The starting design is a 122-residue nanobody directed at a YXWGXW repeat-containing protein from Comamonadaceae, or possibly one domain of it.

Target sequence: MVAPPAPPPYYNQGAVIIDVPPPAPYEEALPPPPFAGAMWIRGYWGWADGRHEWVPGRWETARPGYRYRSPAWVRDGRGWRLSPGGWTRR

Starting nanobody: QVQLQESGGGLVQAGGSLRLSCAASGNVSSIDFMGWYRQAPGKEREFVASITSGGRTKYADSVKGRFTISRDNAKNTVYLQMNSLKPEDTAVYYCAVLQRVASDDDSYELYWGQGTQVTVSS

Numbering is sequential along each chain and follows no antibody scheme. All structures and rankings here are computed, and no affinity has been measured.

The nanobody binds mainly through CDR3 in the model. Its D106 and Y108 form backbone hydrogen bonds with the target's strand residues Y68 and W40, respectively, while D104 and D105 form salt bridges with target R90. Binder S107 and E109 lie against target M39, L98 against L30 and W40, and L110 against P33 and W59. Outside CDR3, binder D32 pairs with target R42, while F33, K58 and W112 meet the target loop at L30, A29 and P33. All mutations are in the nanobody, and each variant is built on and compared with the current lead, initially this design.

## Variant 1: D105Q/E109D

D105Q/E109D, both in CDR3, comes out far behind in the prediction, with no reliable placement on the target. In the lead, D105 rests against target R67, hydrogen-bonds to the Y68 backbone and pairs with R90. Glutamine removes its charge, and aspartate shortens the side chain lying against target M39. Either change could be responsible.

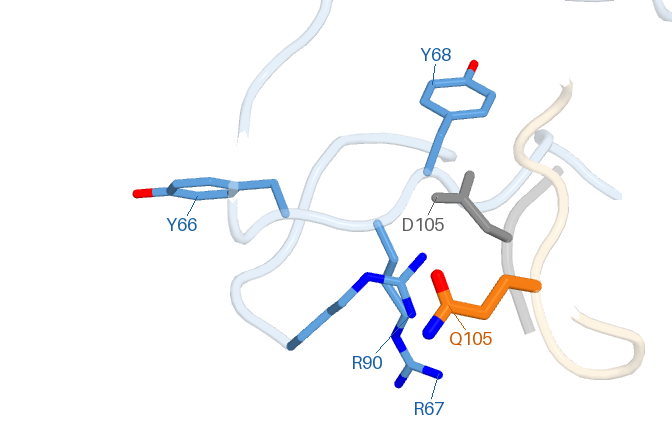
D105Q is overlaid on the earlier pose near target Y66, R67, Y68 and R90, with the old side chain gray, the new one orange and target residues blue. Here and below, any dashes link polar atoms that lie close in one sampled model; some don't hold up in repeat predictions, and the text doesn't count them.

## Variant 2: D105R/Y108E

D105R/Y108E ranks far worse, and its binding mode is uncertain. Arginine would bring positive charge beside target R67 and R90. Glutamate removes the ring that lies against target W40 and R42, along with the hydroxyl available to bond R42. Both are plausible liabilities, but their effects cannot be separated.

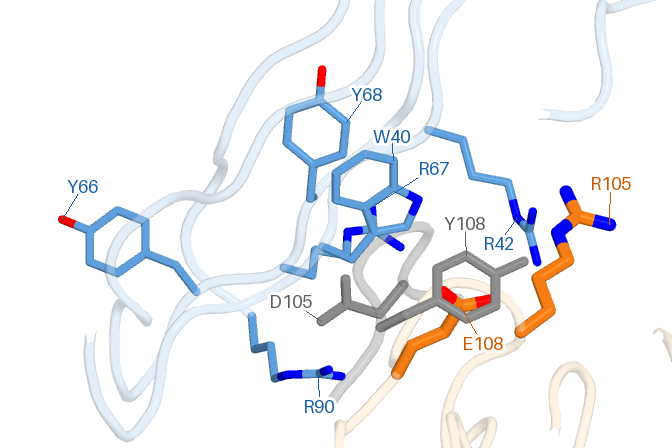
D105R/Y108E is overlaid on the earlier pose beside target W40, R42, R67 and R90.

## Variant 3: D32M/Y108D

With D32M/Y108D, the nanobody is predicted to bind far worse and has no dependable pose. Both original residues contact target R42: D32 through a salt bridge from CDR1, and Y108 through packing and a hydrogen bond. A new acid at 108 apparently cannot make up for the combined loss.

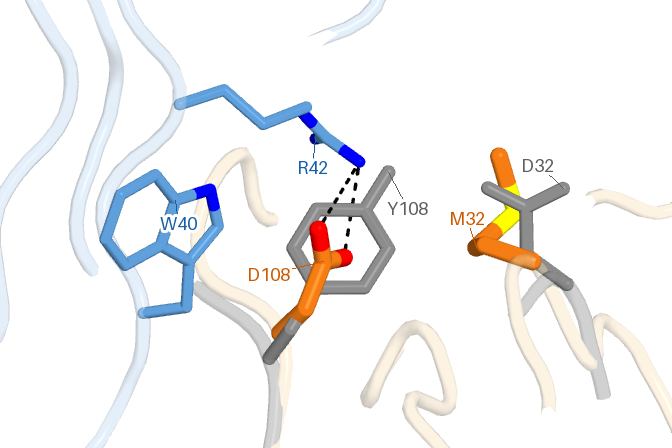
D32M/Y108D is shown with target W40 and R42.

## Variant 4: D32P

D32P alone falls far behind in the prediction, leaving the complex poorly defined. Proline cannot form the salt bridge to target R42 and also restricts the CDR1 backbone, so the cost may come from charge, loop shape or both.

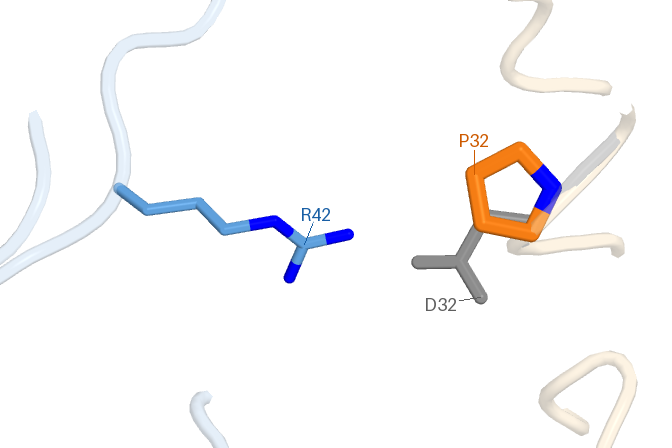
D32P is overlaid on the earlier pose next to target R42.

## Variant 5: T52H/E109D

T52H/E109D is expected to be a much weaker binder, with no trustworthy docking. T52 in CDR2 only grazes target E27, and histidine needs more room. E109D again shortens a residue contacting target M39. Its presence in variant 1 as well makes it suspect, without isolating its effect.

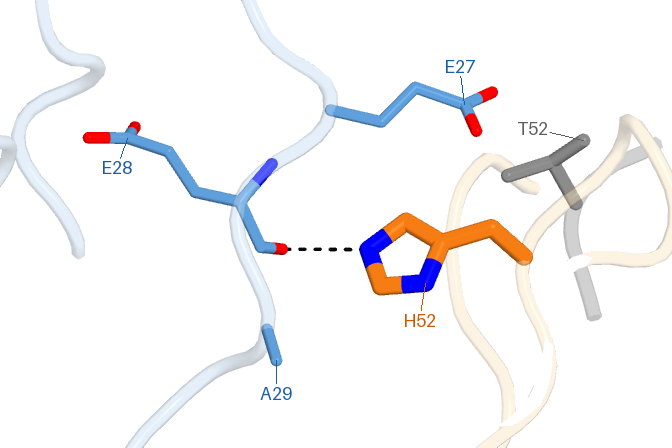
T52H is shown near target E27, E28 and A29.

## Variant 6: K58N/S107L

K58N/S107L ranks better and becomes the current lead. Serine at CDR3 position 107 reaches only target M39, whereas leucine also contacts I41, Y68 and W87. In CDR2, asparagine merely brushes target A29, where lysine had rested. Covering the hydrophobic patch is the likelier source of the gain, although neither mutation is tested alone. Both carry forward.

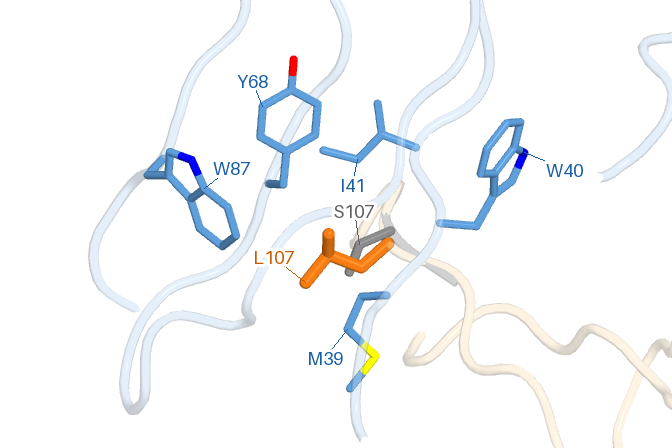
S107L is shown among target M39, W40, I41, Y68 and W87.

## Variant 7: D104N

D104N ranks about level with the lead, which stays in place. In this lead, D104 pairs with target R67, while neutral asparagine only skims R67 and R69. Binder W112 also loses contact with target P33. The salt bridge appears dispensable, perhaps because water competes for these charges.

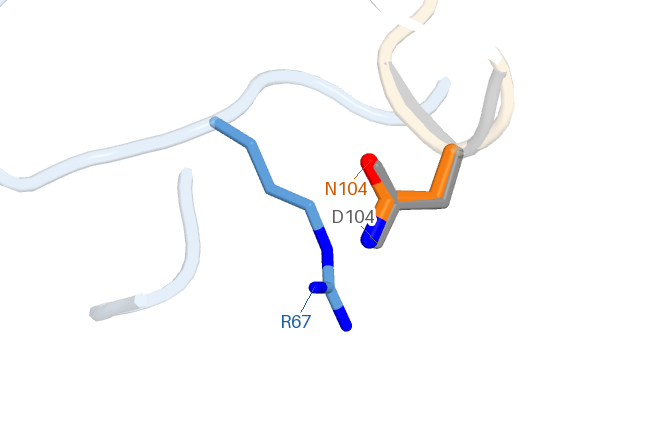
D104N is shown beside target R67.

## Variant 8: T52S

The prediction is essentially unchanged by T52S, and the mutation is not kept. Serine turns threonine's glancing contact with target E27 into a hydrogen bond, and binder D104 gains a backbone hydrogen bond to target R67. A small hydroxyl side chain seems to fit, though the extra bonds bring no evident advantage.

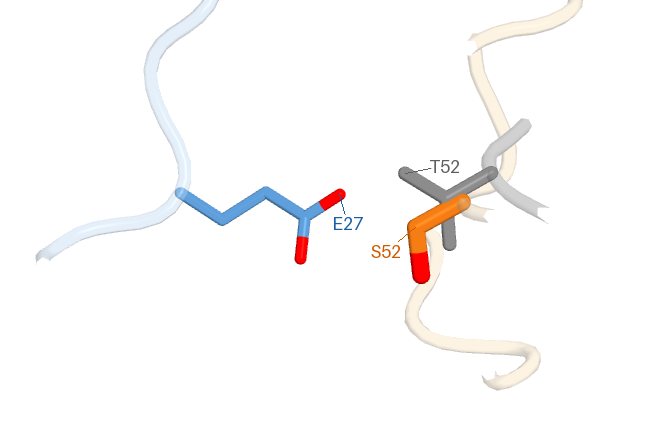
T52S is shown beside target E27.

## Variant 9: D106F

D106F is predicted to bind far worse, and no convincing pose emerges. In the lead, D106 lies along target Y68, R69 and S70, pairing backbones with Y68, forming a salt bridge with R69 and hydrogen-bonding to the S70 backbone. Phenylalanine offers no polar side-chain group, and its bulk may disrupt the backbone pairing too.

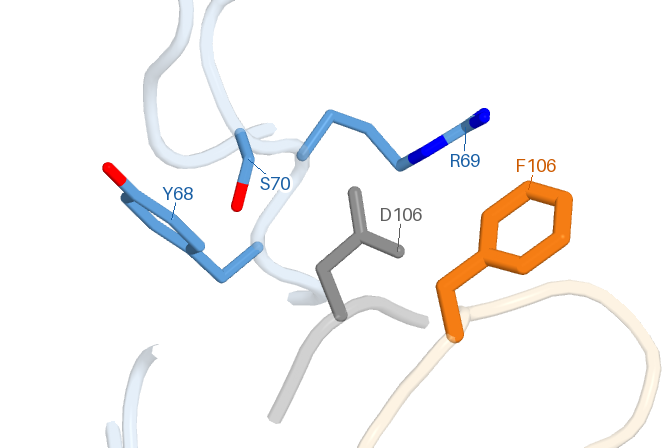
D106F is overlaid on the earlier pose along target Y68, R69 and S70.

## Variant 10: L98I

L98I ranks far worse, with the nanobody's position left unresolved. This CDR3 leucine sits against target L30 and W40. Isoleucine is equally large and similarly hydrophobic but branches closer to the backbone, which suggests that the site demands a particular shape.

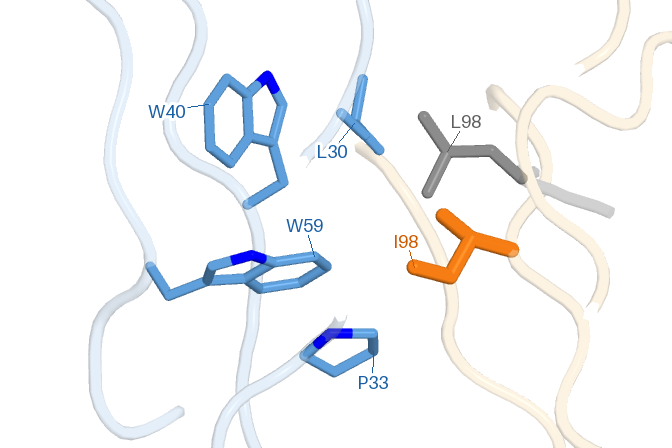
L98I is shown with target L30, P33, W40 and W59.

## Variant 11: L107I/Y108L

L107I/Y108L comes out behind in the prediction. Isoleucine keeps target M39 and W87 but loses I41 and Y68. Leucine at 108 preserves the backbone pairing with target W40 and the packing against W40 and R42, but cannot hydrogen-bond to R42. Binder Y37 and L110 also lose their contacts with target L30. Poorer coverage of the hydrophobic patch may contribute, though the mutations are not separated.

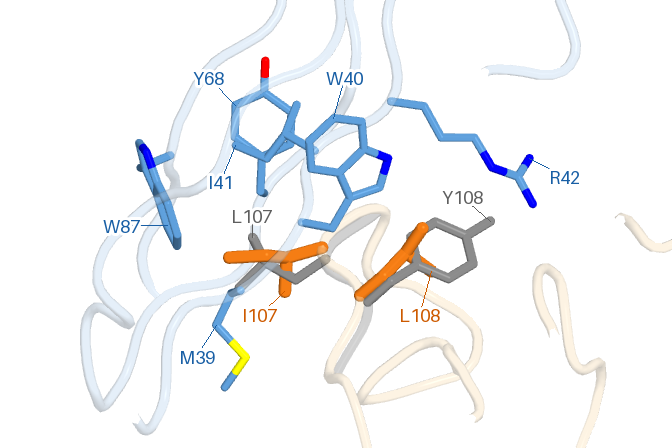
L107I/Y108L is shown with target M39, W40, I41, R42, Y68 and W87.

## Variant 12: V101T

V101T neither gains nor loses appreciably in the ranking, so valine stays. The similarly shaped threonine keeps this CDR3 position against target M39, and its hydroxyl seems tolerated. Elsewhere, binder N58 settles against target A29 and Y108 loses its hydrogen bond to target R42.

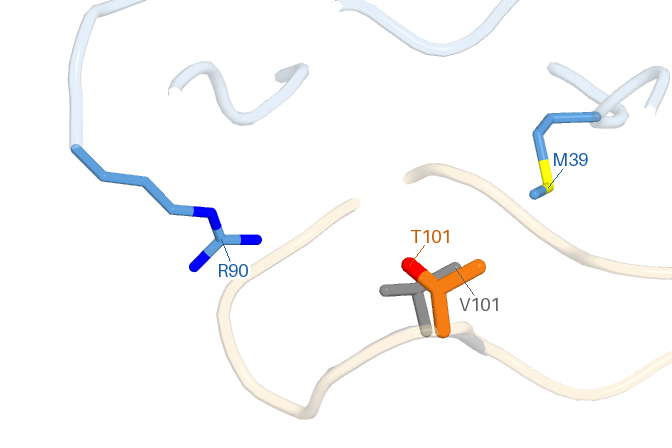
V101T is shown with target M39 and R90.

## Variant 13: D105S

D105S is predicted to bind about as well as the lead and is not adopted. Serine retains the contact with target R67 and the hydrogen bond to the Y68 backbone. The salt bridge to R90 disappears, as does binder Y108's bond to target R42. A short hydrogen-bonding side chain may therefore matter more than charge at 105, consistent with the poor rankings of the pairs containing the longer glutamine and arginine.

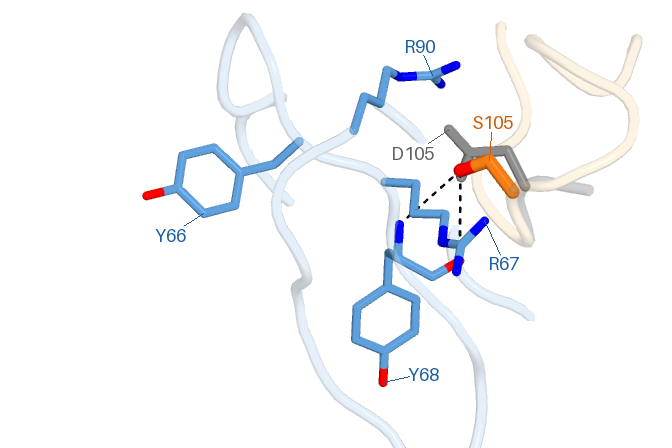
D105S is shown near target Y66, R67, Y68 and R90.

## Variant 14: T52E

T52E is expected to be a far weaker binder and yields no credible pose. Where threonine lightly touches target E27, glutamate would put a longer, negative side chain near both E27 and E28. Repulsion is a likely cause, possibly together with crowding.

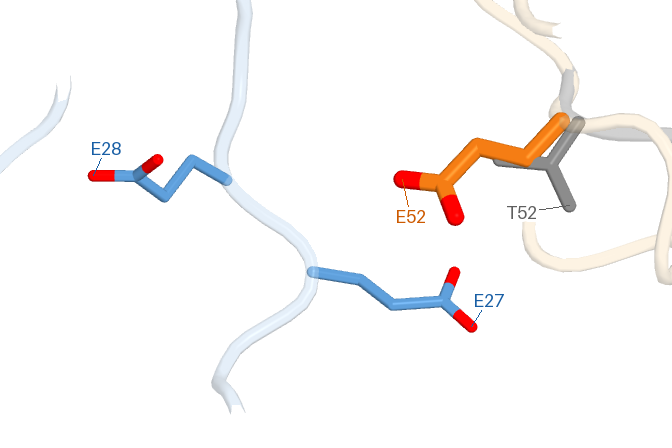
T52E is overlaid on the earlier pose near target E27 and E28.

## Variant 15: N58W

N58W finishes roughly even with the lead, which is retained. Tryptophan spreads across target E27, E28 and A29, where asparagine just reaches A29. However, binder R56 loses contact with target E27, Y37 loses its hydrogen bond to the target L30 backbone, and Y108 loses its bond to target R42. These losses may offset the added surface.

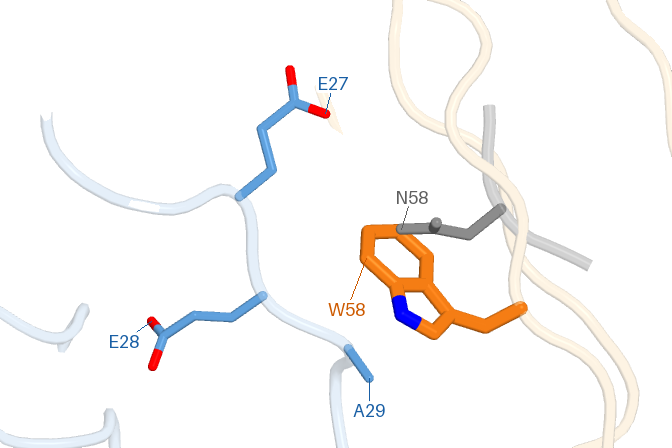
N58W is shown with target E27, E28 and A29.

## Variant 16: R56G

R56G comes out ahead in the prediction and joins K58N/S107L in the current lead. Glycine gives up most of arginine's contact with target E27, and binder Y108 loses its bond to target R42. In exchange, binder N58 hydrogen-bonds to the target E27 backbone, and both N58 and framework F47 rest against target A29. Less bulk or more backbone freedom may let CDR2 seat better, even at the cost of a positive charge near an acidic loop.

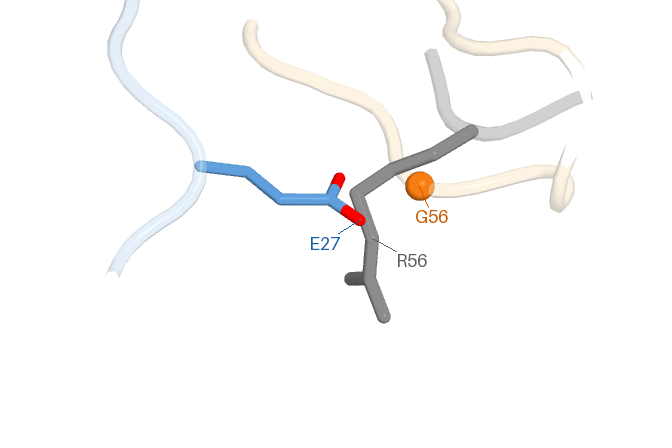
R56G is shown beside target E27.

## Variant 17: T52L

T52L ranks worse than the new lead. Both threonine and leucine lie against target E27, but the variant loses the F47 contact with target A29 and the N58 bond to the E27 backbone. Binder D106 regains a salt bridge with target R69, which evidently does not compensate. The larger side chain may unseat CDR2, in keeping with serine being the only tolerated replacement tried here.

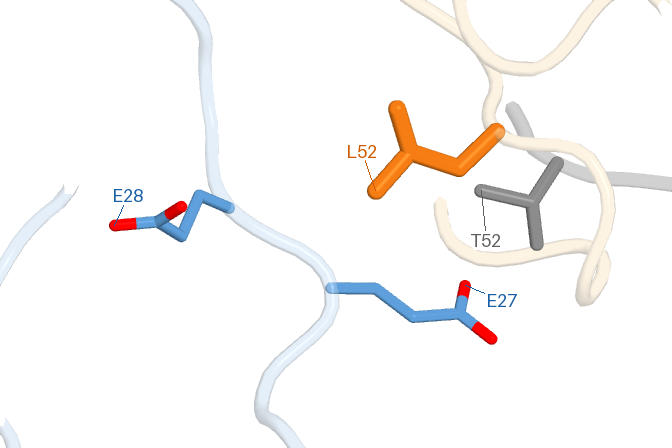
T52L is shown near target E27 and E28.

## Variant 18: S103E/D104N

S103E/D104N, in CDR3, is predicted to bind worse. Neither serine nor glutamate at 103 has a lasting target contact. D104 in this lead forms salt bridges with target R67 and R90 and a backbone hydrogen bond to R69, whereas asparagine only rests against R67. Binder F47 also loses target A29, and N58 its bond to the target E27 backbone.

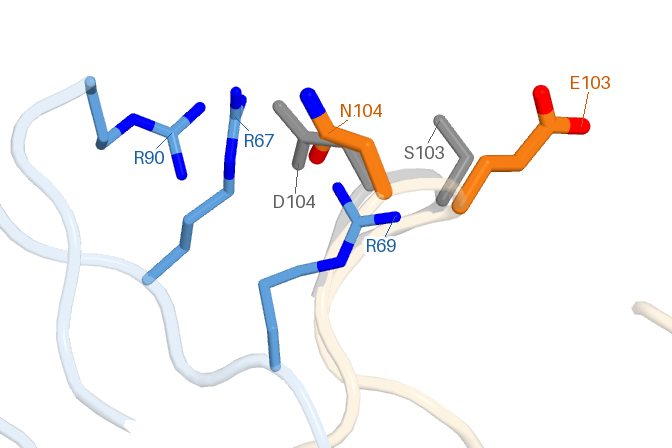
S103E/D104N is shown with target R67, R69 and R90.

## Variant 19: D104N

D104N alone on this lead ranks about the same and is not kept. Asparagine loses the salt bridges and backbone hydrogen bond, making only faint contact with target R67 and R69. The decline in variant 18 therefore probably comes from S103E or the combination, although the direct contacts do not explain how.

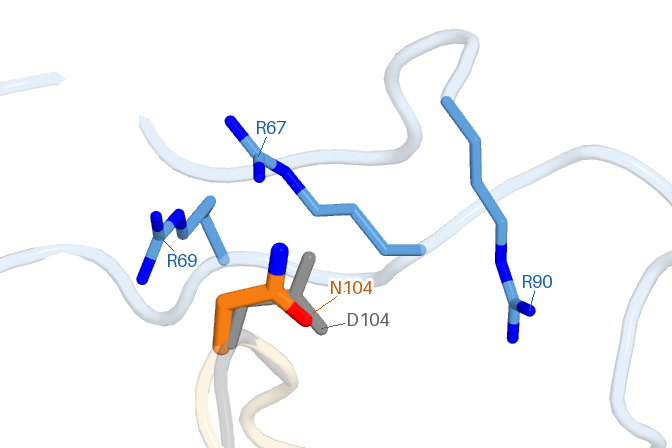
D104N is shown with target R67, R69 and R90.

## The resulting design

The best design overall is variant 16, carrying R56G/K58N/S107L. It ranks far better than the start, and its interface is predicted with confidence.

Final sequence: QVQLQESGGGLVQAGGSLRLSCAASGNVSSIDFMGWYRQAPGKEREFVASITSGGGTNYADSVKGRFTISRDNAKNTVYLQMNSLKPEDTAVYYCAVLQRVASDDDLYELYWGQGTQVTVSS

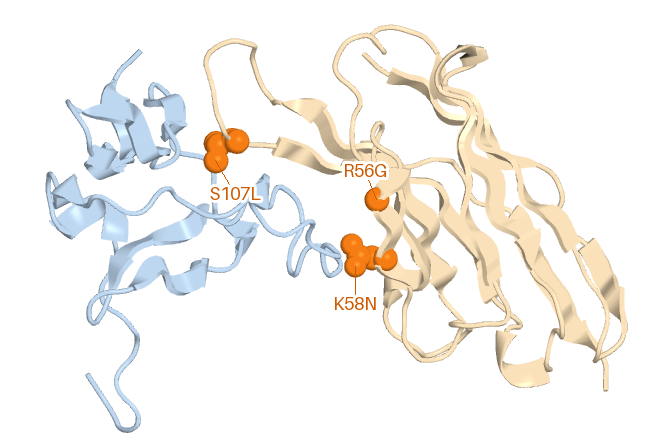
The whole final complex shows the target in pale blue and the binder in pale orange, with side chains that differ from the start as orange spheres.

## What this target wants

The predictions favor a CDR3 that pairs its backbone with target Y68 and W40 through positions 106 and 108. Between them, leucine at 107 covers target M39, I41, A62, Y68 and W87. They also favor leucine over isoleucine at 98, against target L30 and W40, and aspartate over a bulky aromatic at 106. Y108 and E109 are prudent to keep, although their replacements ranked worse only alongside other mutations.

Charge pairing appears less decisive, since asparagine at 104 and serine at 105 are each tolerated near the target's arginines. Along the target loop from E27 to A29, the predictions favor a compact CDR2, with threonine or serine at 52 and glycine at 56, while 58 accommodates asparagine or tryptophan. They argue against larger or acidic residues at 52, proline at 32, and counting on added contacts that come at the expense of neighboring ones.